# Editing a minibinder against a CopG domain protein

The target is a ribbon-helix-helix CopG domain-containing protein from Bacillales.

Target sequence: MKELTFKSYDQFLQFNEHKAMEKAIMKGLQGDELVKFKLEFLQRAKTMWKEYDCDLWIQKHGYVIINVWKDGSGKRKVTRGRPKKLDSEKYLHTVHVRLDEETYRQLTNHCQENQIDVSEAIRVLIKTL

Starting binder: SIEYYVFMAGKWRRAERWEEYDEEDGARIIVYEFRSDSNNPYQLRIREVNGEPRVSLAVEDPD

Structure prediction before any mutation:
């Protein structure tokens, strides 16, 4: 995977405009075909930016990290591995929270649908902060 | 069967979930793959490094 980091929408658009031109040249496109390809490429990039909610990522973190792959590295692999448990991610601390009914129901429905316990669901959500 | 969901762009989206391990350092990577409104395969990737999660997005480069 190629890892790309963007700090703004303008930076993302400039990168993708350059990338679209590179690809058009490698495909030997000229004239109207080149113009059409670039417009379609940029439109797909703009759609992806919106569908990933990348403005929110930048608002929260100051950047967004986008990995791009062509070599199948993003495809699900058949694995034999169990989790490598080196320096145990042991859960040494306990917290107590109170949730309103709506929040509790959303959490428990999520846990049931994904067959994970509440602690795992909370840990995953916290890691996305 | 188990179904997973991610919250993306204002709604819960059905996702496939699997785990990967980085060959260099053994870091656990949790992958959620879902479909966008335009039916493109998108991924959230959560890498655990030194107890700190690193979240990134992933997409296939269309040829």

All structures and binding outcomes here are computed predictions, not measurements.

## V59F and E60P

Binder V59 rests against target M48 and pairs its backbone with target N67 and W69, while binder E60 lies against that tryptophan. Do V59F and E60P reduce binding?

Yes, predicted binding falls sharply, and no reliable pose emerges. Proline may distort the pairing strand, though neither edit is tested alone. The starting binder remains the parent, the best design so far.

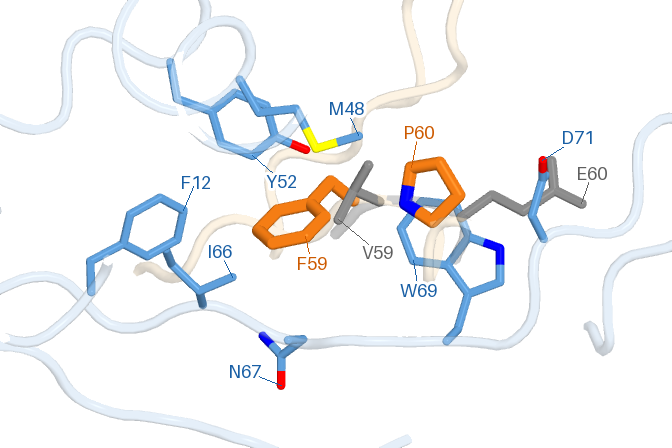
V59F and E60P near target M48, N67 and W69, with old side chains gray, new ones orange and target residues blue. Each close-up shows one of several predicted models, with close polar atoms joined by dashes; a bond that most other predictions lack is treated as absent in the text.

## A58I and E60L

Binder A58 hydrogen-bonds through its backbone to target Y52, and E60 touches target W69. Would A58I and E60L strengthen the grip?

No, the modelled grip is far weaker, with no settled placement. Branched isoleucine may crowd a spot that fits alanine, although leucine could also contribute. Both edits are dropped.

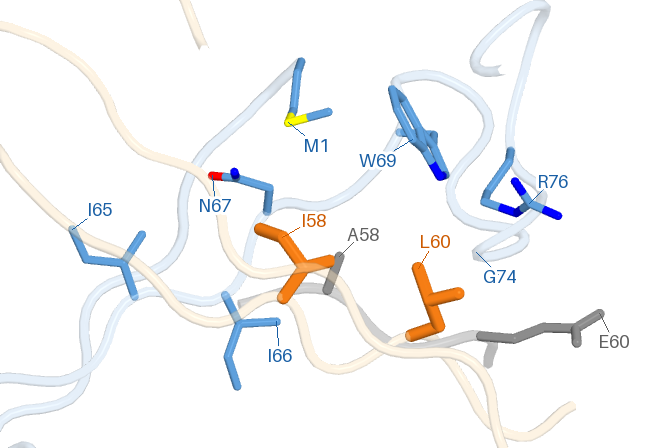
A58I and E60L beside target N67 and W69.

## Y5I and D61N

Binder Y5 has no steady target contact. Binder D61 forms a salt bridge with target K23, touches V68 and K70, and pairs with W69's backbone. Do Y5I and D61N disrupt association?

Yes, predicted association suffers badly, and the parent stays. Without a dependable structure, it is unclear which edit matters or why.

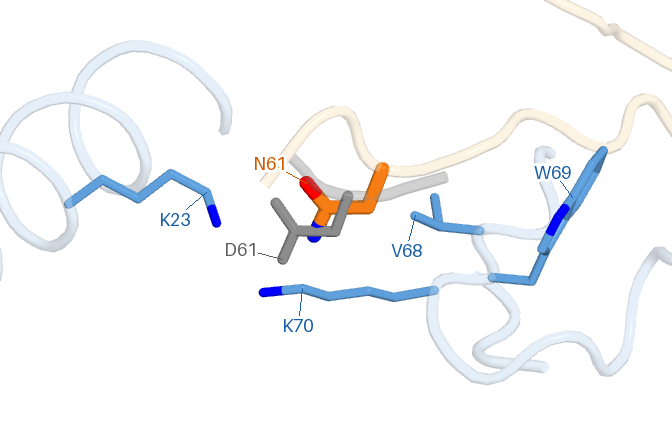
D61N among target K23, V68, W69 and K70.

## S1E and P53I

Neither binder S1 nor P53 consistently touches the target. Do S1E and P53I reduce binding?

No, predicted binding holds about level. Binder I53 only grazes target V124, and E1 finds no lasting partner, which probably explains why little changes. The parent is kept.

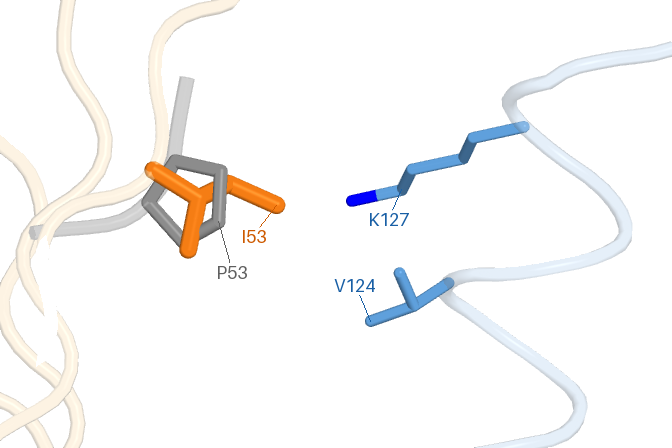
P53I near target V124 and K127.

## E20Y and L44Q

Binder E20 brushes target S73 and K75, and binder L44 brushes target W57. Would E20Y and L44Q tighten the grip?

No, the computed grip weakens greatly, leaving no trustworthy pose. Such faint contacts do not explain the loss, though replacing leucine with polar glutamine might unsettle the binder's fold. Neither edit is retained.

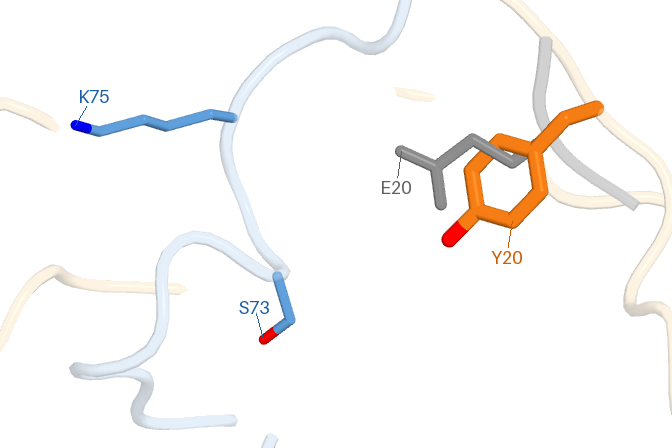
E20Y laid onto the parent's pose, near target S73 and K75.

## A9V and E33K

Binder A9 lightly touches target E51 and D53, while binder E33 just reaches target G74. Do A9V and E33K disrupt association?

Yes, modelled association is severely disrupted, and the binder's position becomes uncertain. Added bulk in the loop or the charge reversal could be responsible. The parent stands.

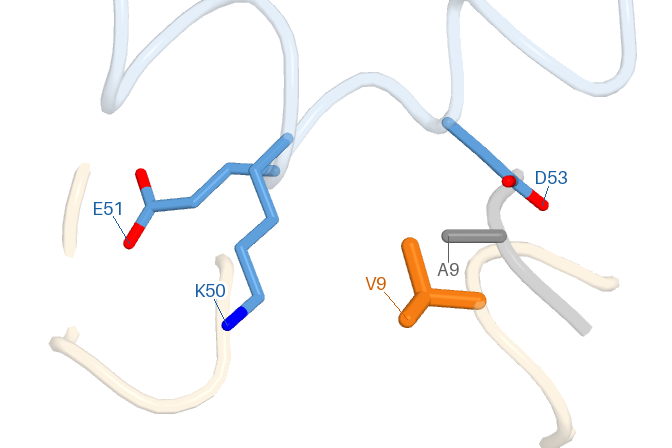
A9V beside target K50, E51 and D53.

## P53S and V59Y

Binder P53 has no steady partner, while V59 meets target M48 and the backbone of N67 and W69. Do P53S and V59Y reduce binding?

No, they increase predicted binding, and this design becomes the parent. The pose shifts, and binder Y59 keeps valine's contacts while reaching target I66 and V68. Binder S53 makes no steady contact, so the ring's broader packing is a plausible reason, although the edits are not separated.

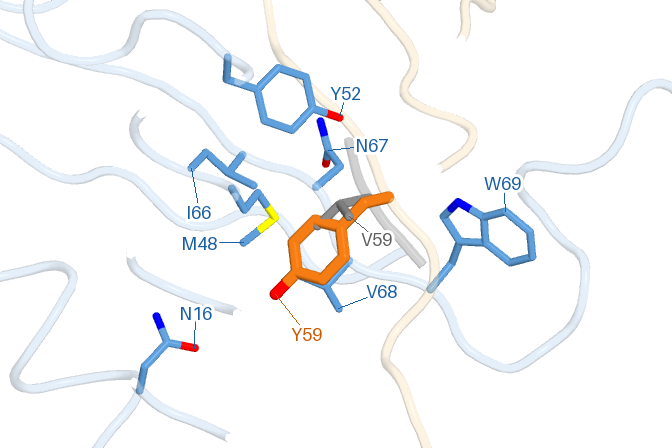
V59Y among target M48, I66, N67, V68 and W69.

## V55P and D61Y

Binder V55 leans on target W57. Binder D61 now forms salt bridges with target K19 and K23, besides touching V68 and K70. Would V55P and D61Y strengthen the grip?

Yes, the predicted grip is stronger, and both edits carry forward. In a shifted pose, binder P55 still meets target W57, now joined by binder L44 and L57. Binder Y61 lies against target K19, K23, F41 and V68, preserving the backbone pairing with W69. The added packing may outweigh the lost salt bridges.

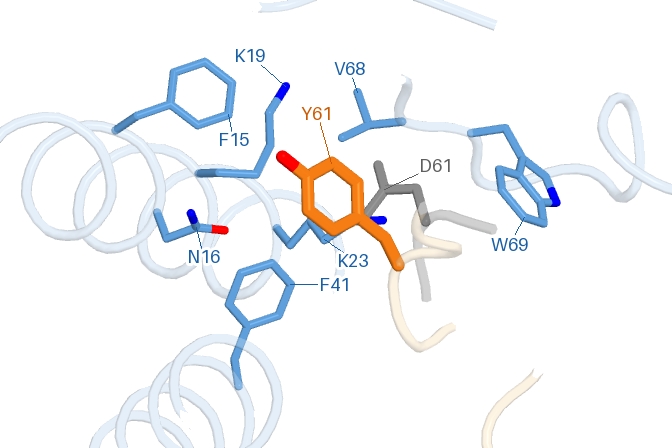
D61Y among target K19, K23, F41 and V68.

## W18Y and Y42R

Binder W18 rests on target R76. Binder Y42 contacts target M48, E51 and Y52, hydrogen-bonding to the glutamate. Do W18Y and Y42R disrupt association?

No, computed association improves, giving a new parent. Binder Y18 meets target R80, while binder R42 still touches target M48 and Y52 and forms a salt bridge with E51. Binder D37 also no longer sits near that glutamate. Better charge matching may help, though either edit could contribute.

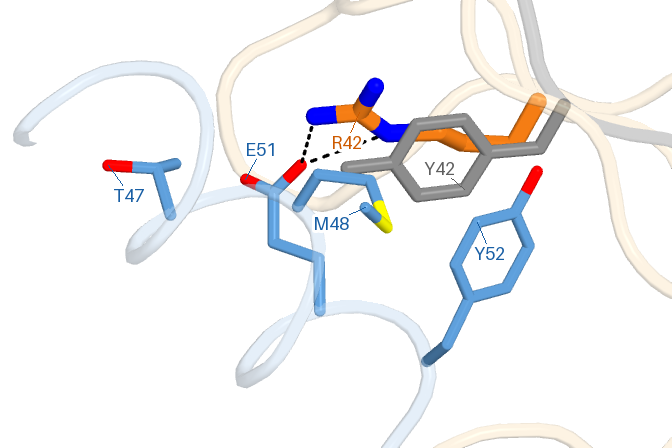
Y42R beside target M48, E51 and Y52.

## A9Y and Q43M

Binder A9 skims target K50 through D53, and binder Q43 makes a backbone hydrogen bond to target Y52. Do A9Y and Q43M reduce binding?

Yes, predicted binding drops steeply, so both are discarded. Binder Y9 gains packing against target K50 and D53, and binder M43 against target W69. However, backbone hydrogen bonds to target E51, N67 and K27 disappear elsewhere, suggesting that the new contacts compromise the wider fit.

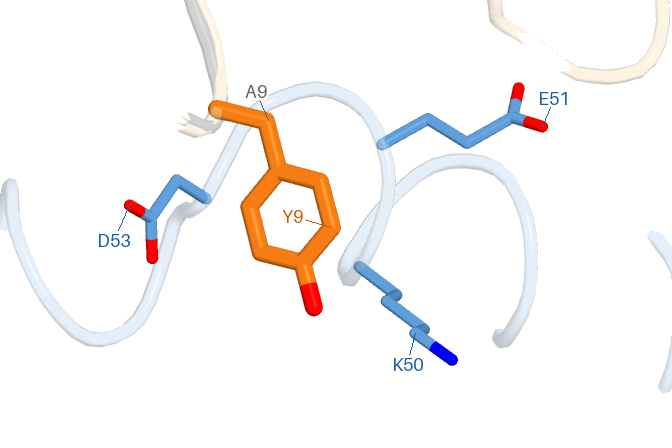
A9Y near target K50, E51 and D53, with the parent laid onto the new pose.

## E48F and L57S

Binder E48 forms a salt bridge with target K127. Binder L57 nestles among target Y52, W57 and V64 and pairs with the backbone of I65 and N67. Would E48F and L57S improve the grip?

No, the expected grip is much weaker, with no convincing pose. Serine is probably too small and polar for that hydrophobic patch, and removing the charge may add to the cost. The parent is unchanged.

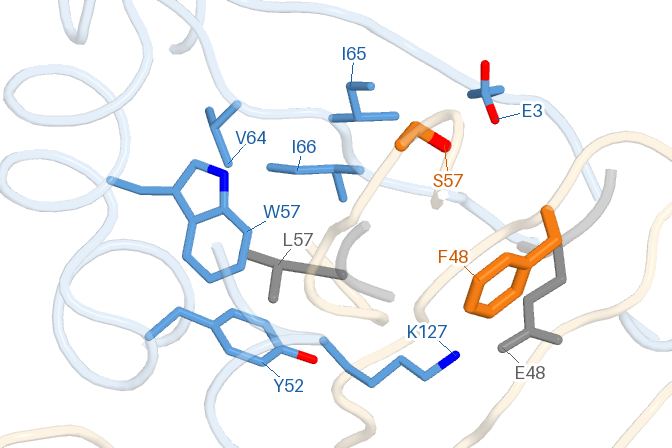
L57S and E48F laid onto the parent's pose, near target Y52, W57, V64 and K127.

## E19I and A58V

Binder E19 skirts the target loop from T79 to P83. Binder A58 bonds to target Y52 and now touches W69. Do E19I and A58V disrupt association?

Yes, predicted association is far poorer, with no clear placement, and both are dropped. As with A58I, a branched side chain may be too bulky here.

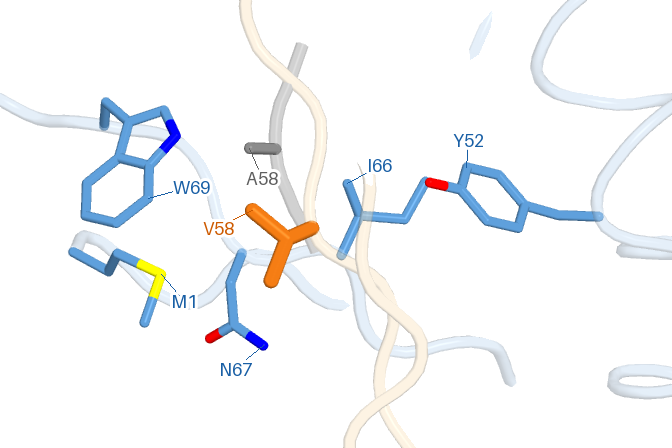
A58V near target Y52, N67 and W69.

## Y18Q and Y61D

Binder Y18 lies against target R80. Binder Y61 hydrogen-bonds to target N16 and contacts K19, F41 and V68. Do Y18Q and Y61D reduce binding?

Yes, modelled binding declines, and the parent stays. Binder Q18 scarcely reaches target D87, while binder D61 regains its salt bridge with target K23 but loses the ring's contacts. That bridge apparently cannot make up for losing both tyrosines.

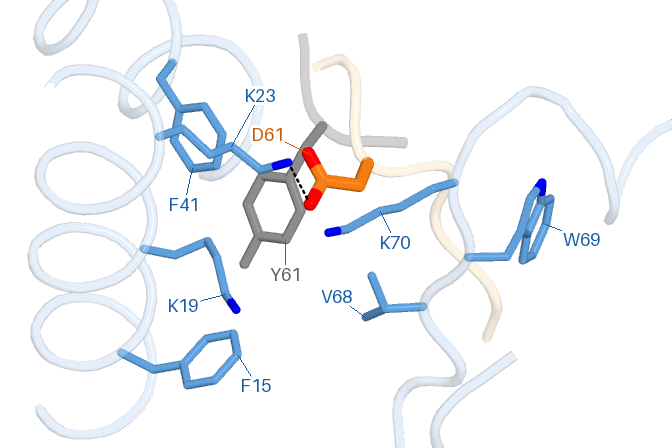
Y61D among target K19, K23, F41 and V68.

## M8G and R42E

Binder M8 and R42 both press on target Y52, and the arginine also engages target M48 and E51. Would M8G and R42E strengthen the grip?

No, the predicted grip loosens drastically, without a credible pose. Glycine removes a packing side chain, and glutamate probably repels target E51. Neither edit is kept.

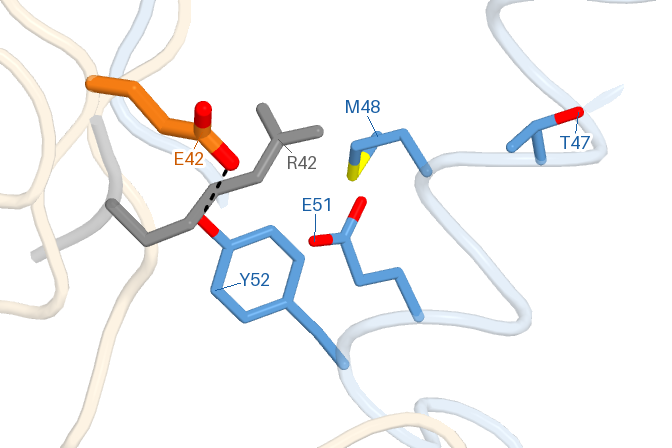
R42E beside target M48, E51 and Y52.

## R42F and A58P

Binder R42 pairs its charge with target E51, and binder A58's backbone bonds to target Y52. Do R42F and A58P disrupt association?

Yes, computed association deteriorates greatly, and the pose is unresolved. Phenylalanine cannot form the salt bridge, and proline, lacking a backbone NH, may disturb the strand's hydrogen bonding. The parent remains.

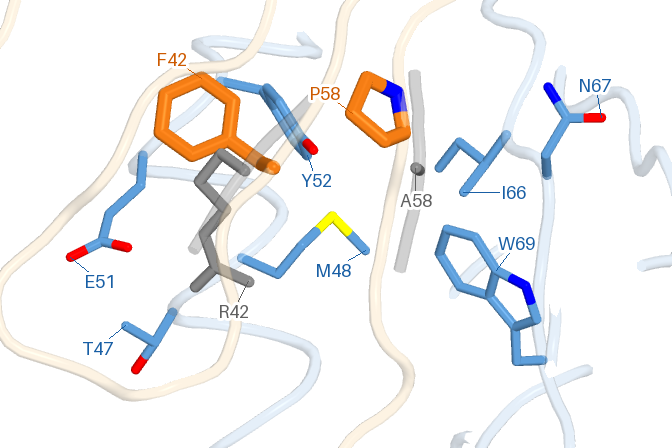
R42F and A58P laid onto the parent's pose, near target E51, Y52 and W69.

## E19S and A58V

Binder E19 only brushes the loop around target R80, while binder A58 sits against target W69. Do E19S and A58V reduce binding?

Yes, predicted binding is far lower, with no reliable pose, and both are rejected. A58V fares poorly alongside either serine or isoleucine, which suggests crowding, although both variants also lose binder E19.

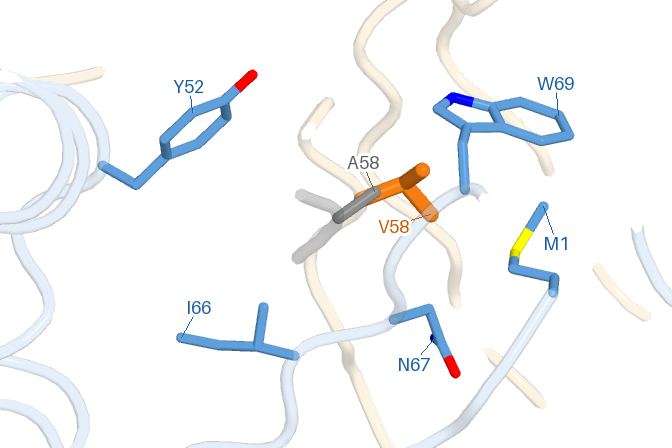
A58V beside target Y52, I66 and W69.

## What the predictions favor

The best design comes from the W18Y and Y42R trial and also carries P53S, V55P, V59Y and D61Y. It is predicted to bind far better than the start, with a confidently modelled interface.

Final binder: SIEYYVFMAGKWRRAERYEEYDEEDGARIIVYEFRSDSNNPRQLRIREVNGESRPSLAYEYPD

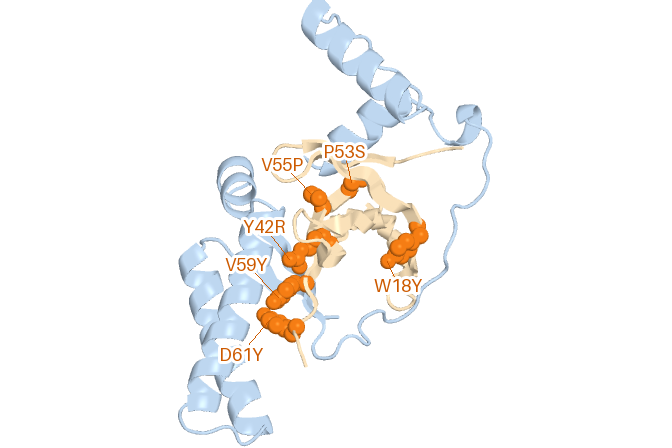
The final complex, with the target pale blue, the binder pale orange and changed side chains as orange spheres.

The predictions favor a binder whose backbone at positions 57, 59 and 61 pairs with target I65, N67 and W69. Along it, they favor leucine at 57 for target Y52, W57 and V64, small alanine at 58, and tyrosines at 59 and 61 reaching target M48 and F41, respectively. Nearby, binder M8 supplies hydrophobic packing on target Y52, and positively charged binder R42 complements target E51.

Since the edits come in pairs, these preferences are inferences. The predictions argue against extra bulk at binder position 9, negative charge at 42, a small polar residue at 57, branching at 58, and proline at 58 or 60.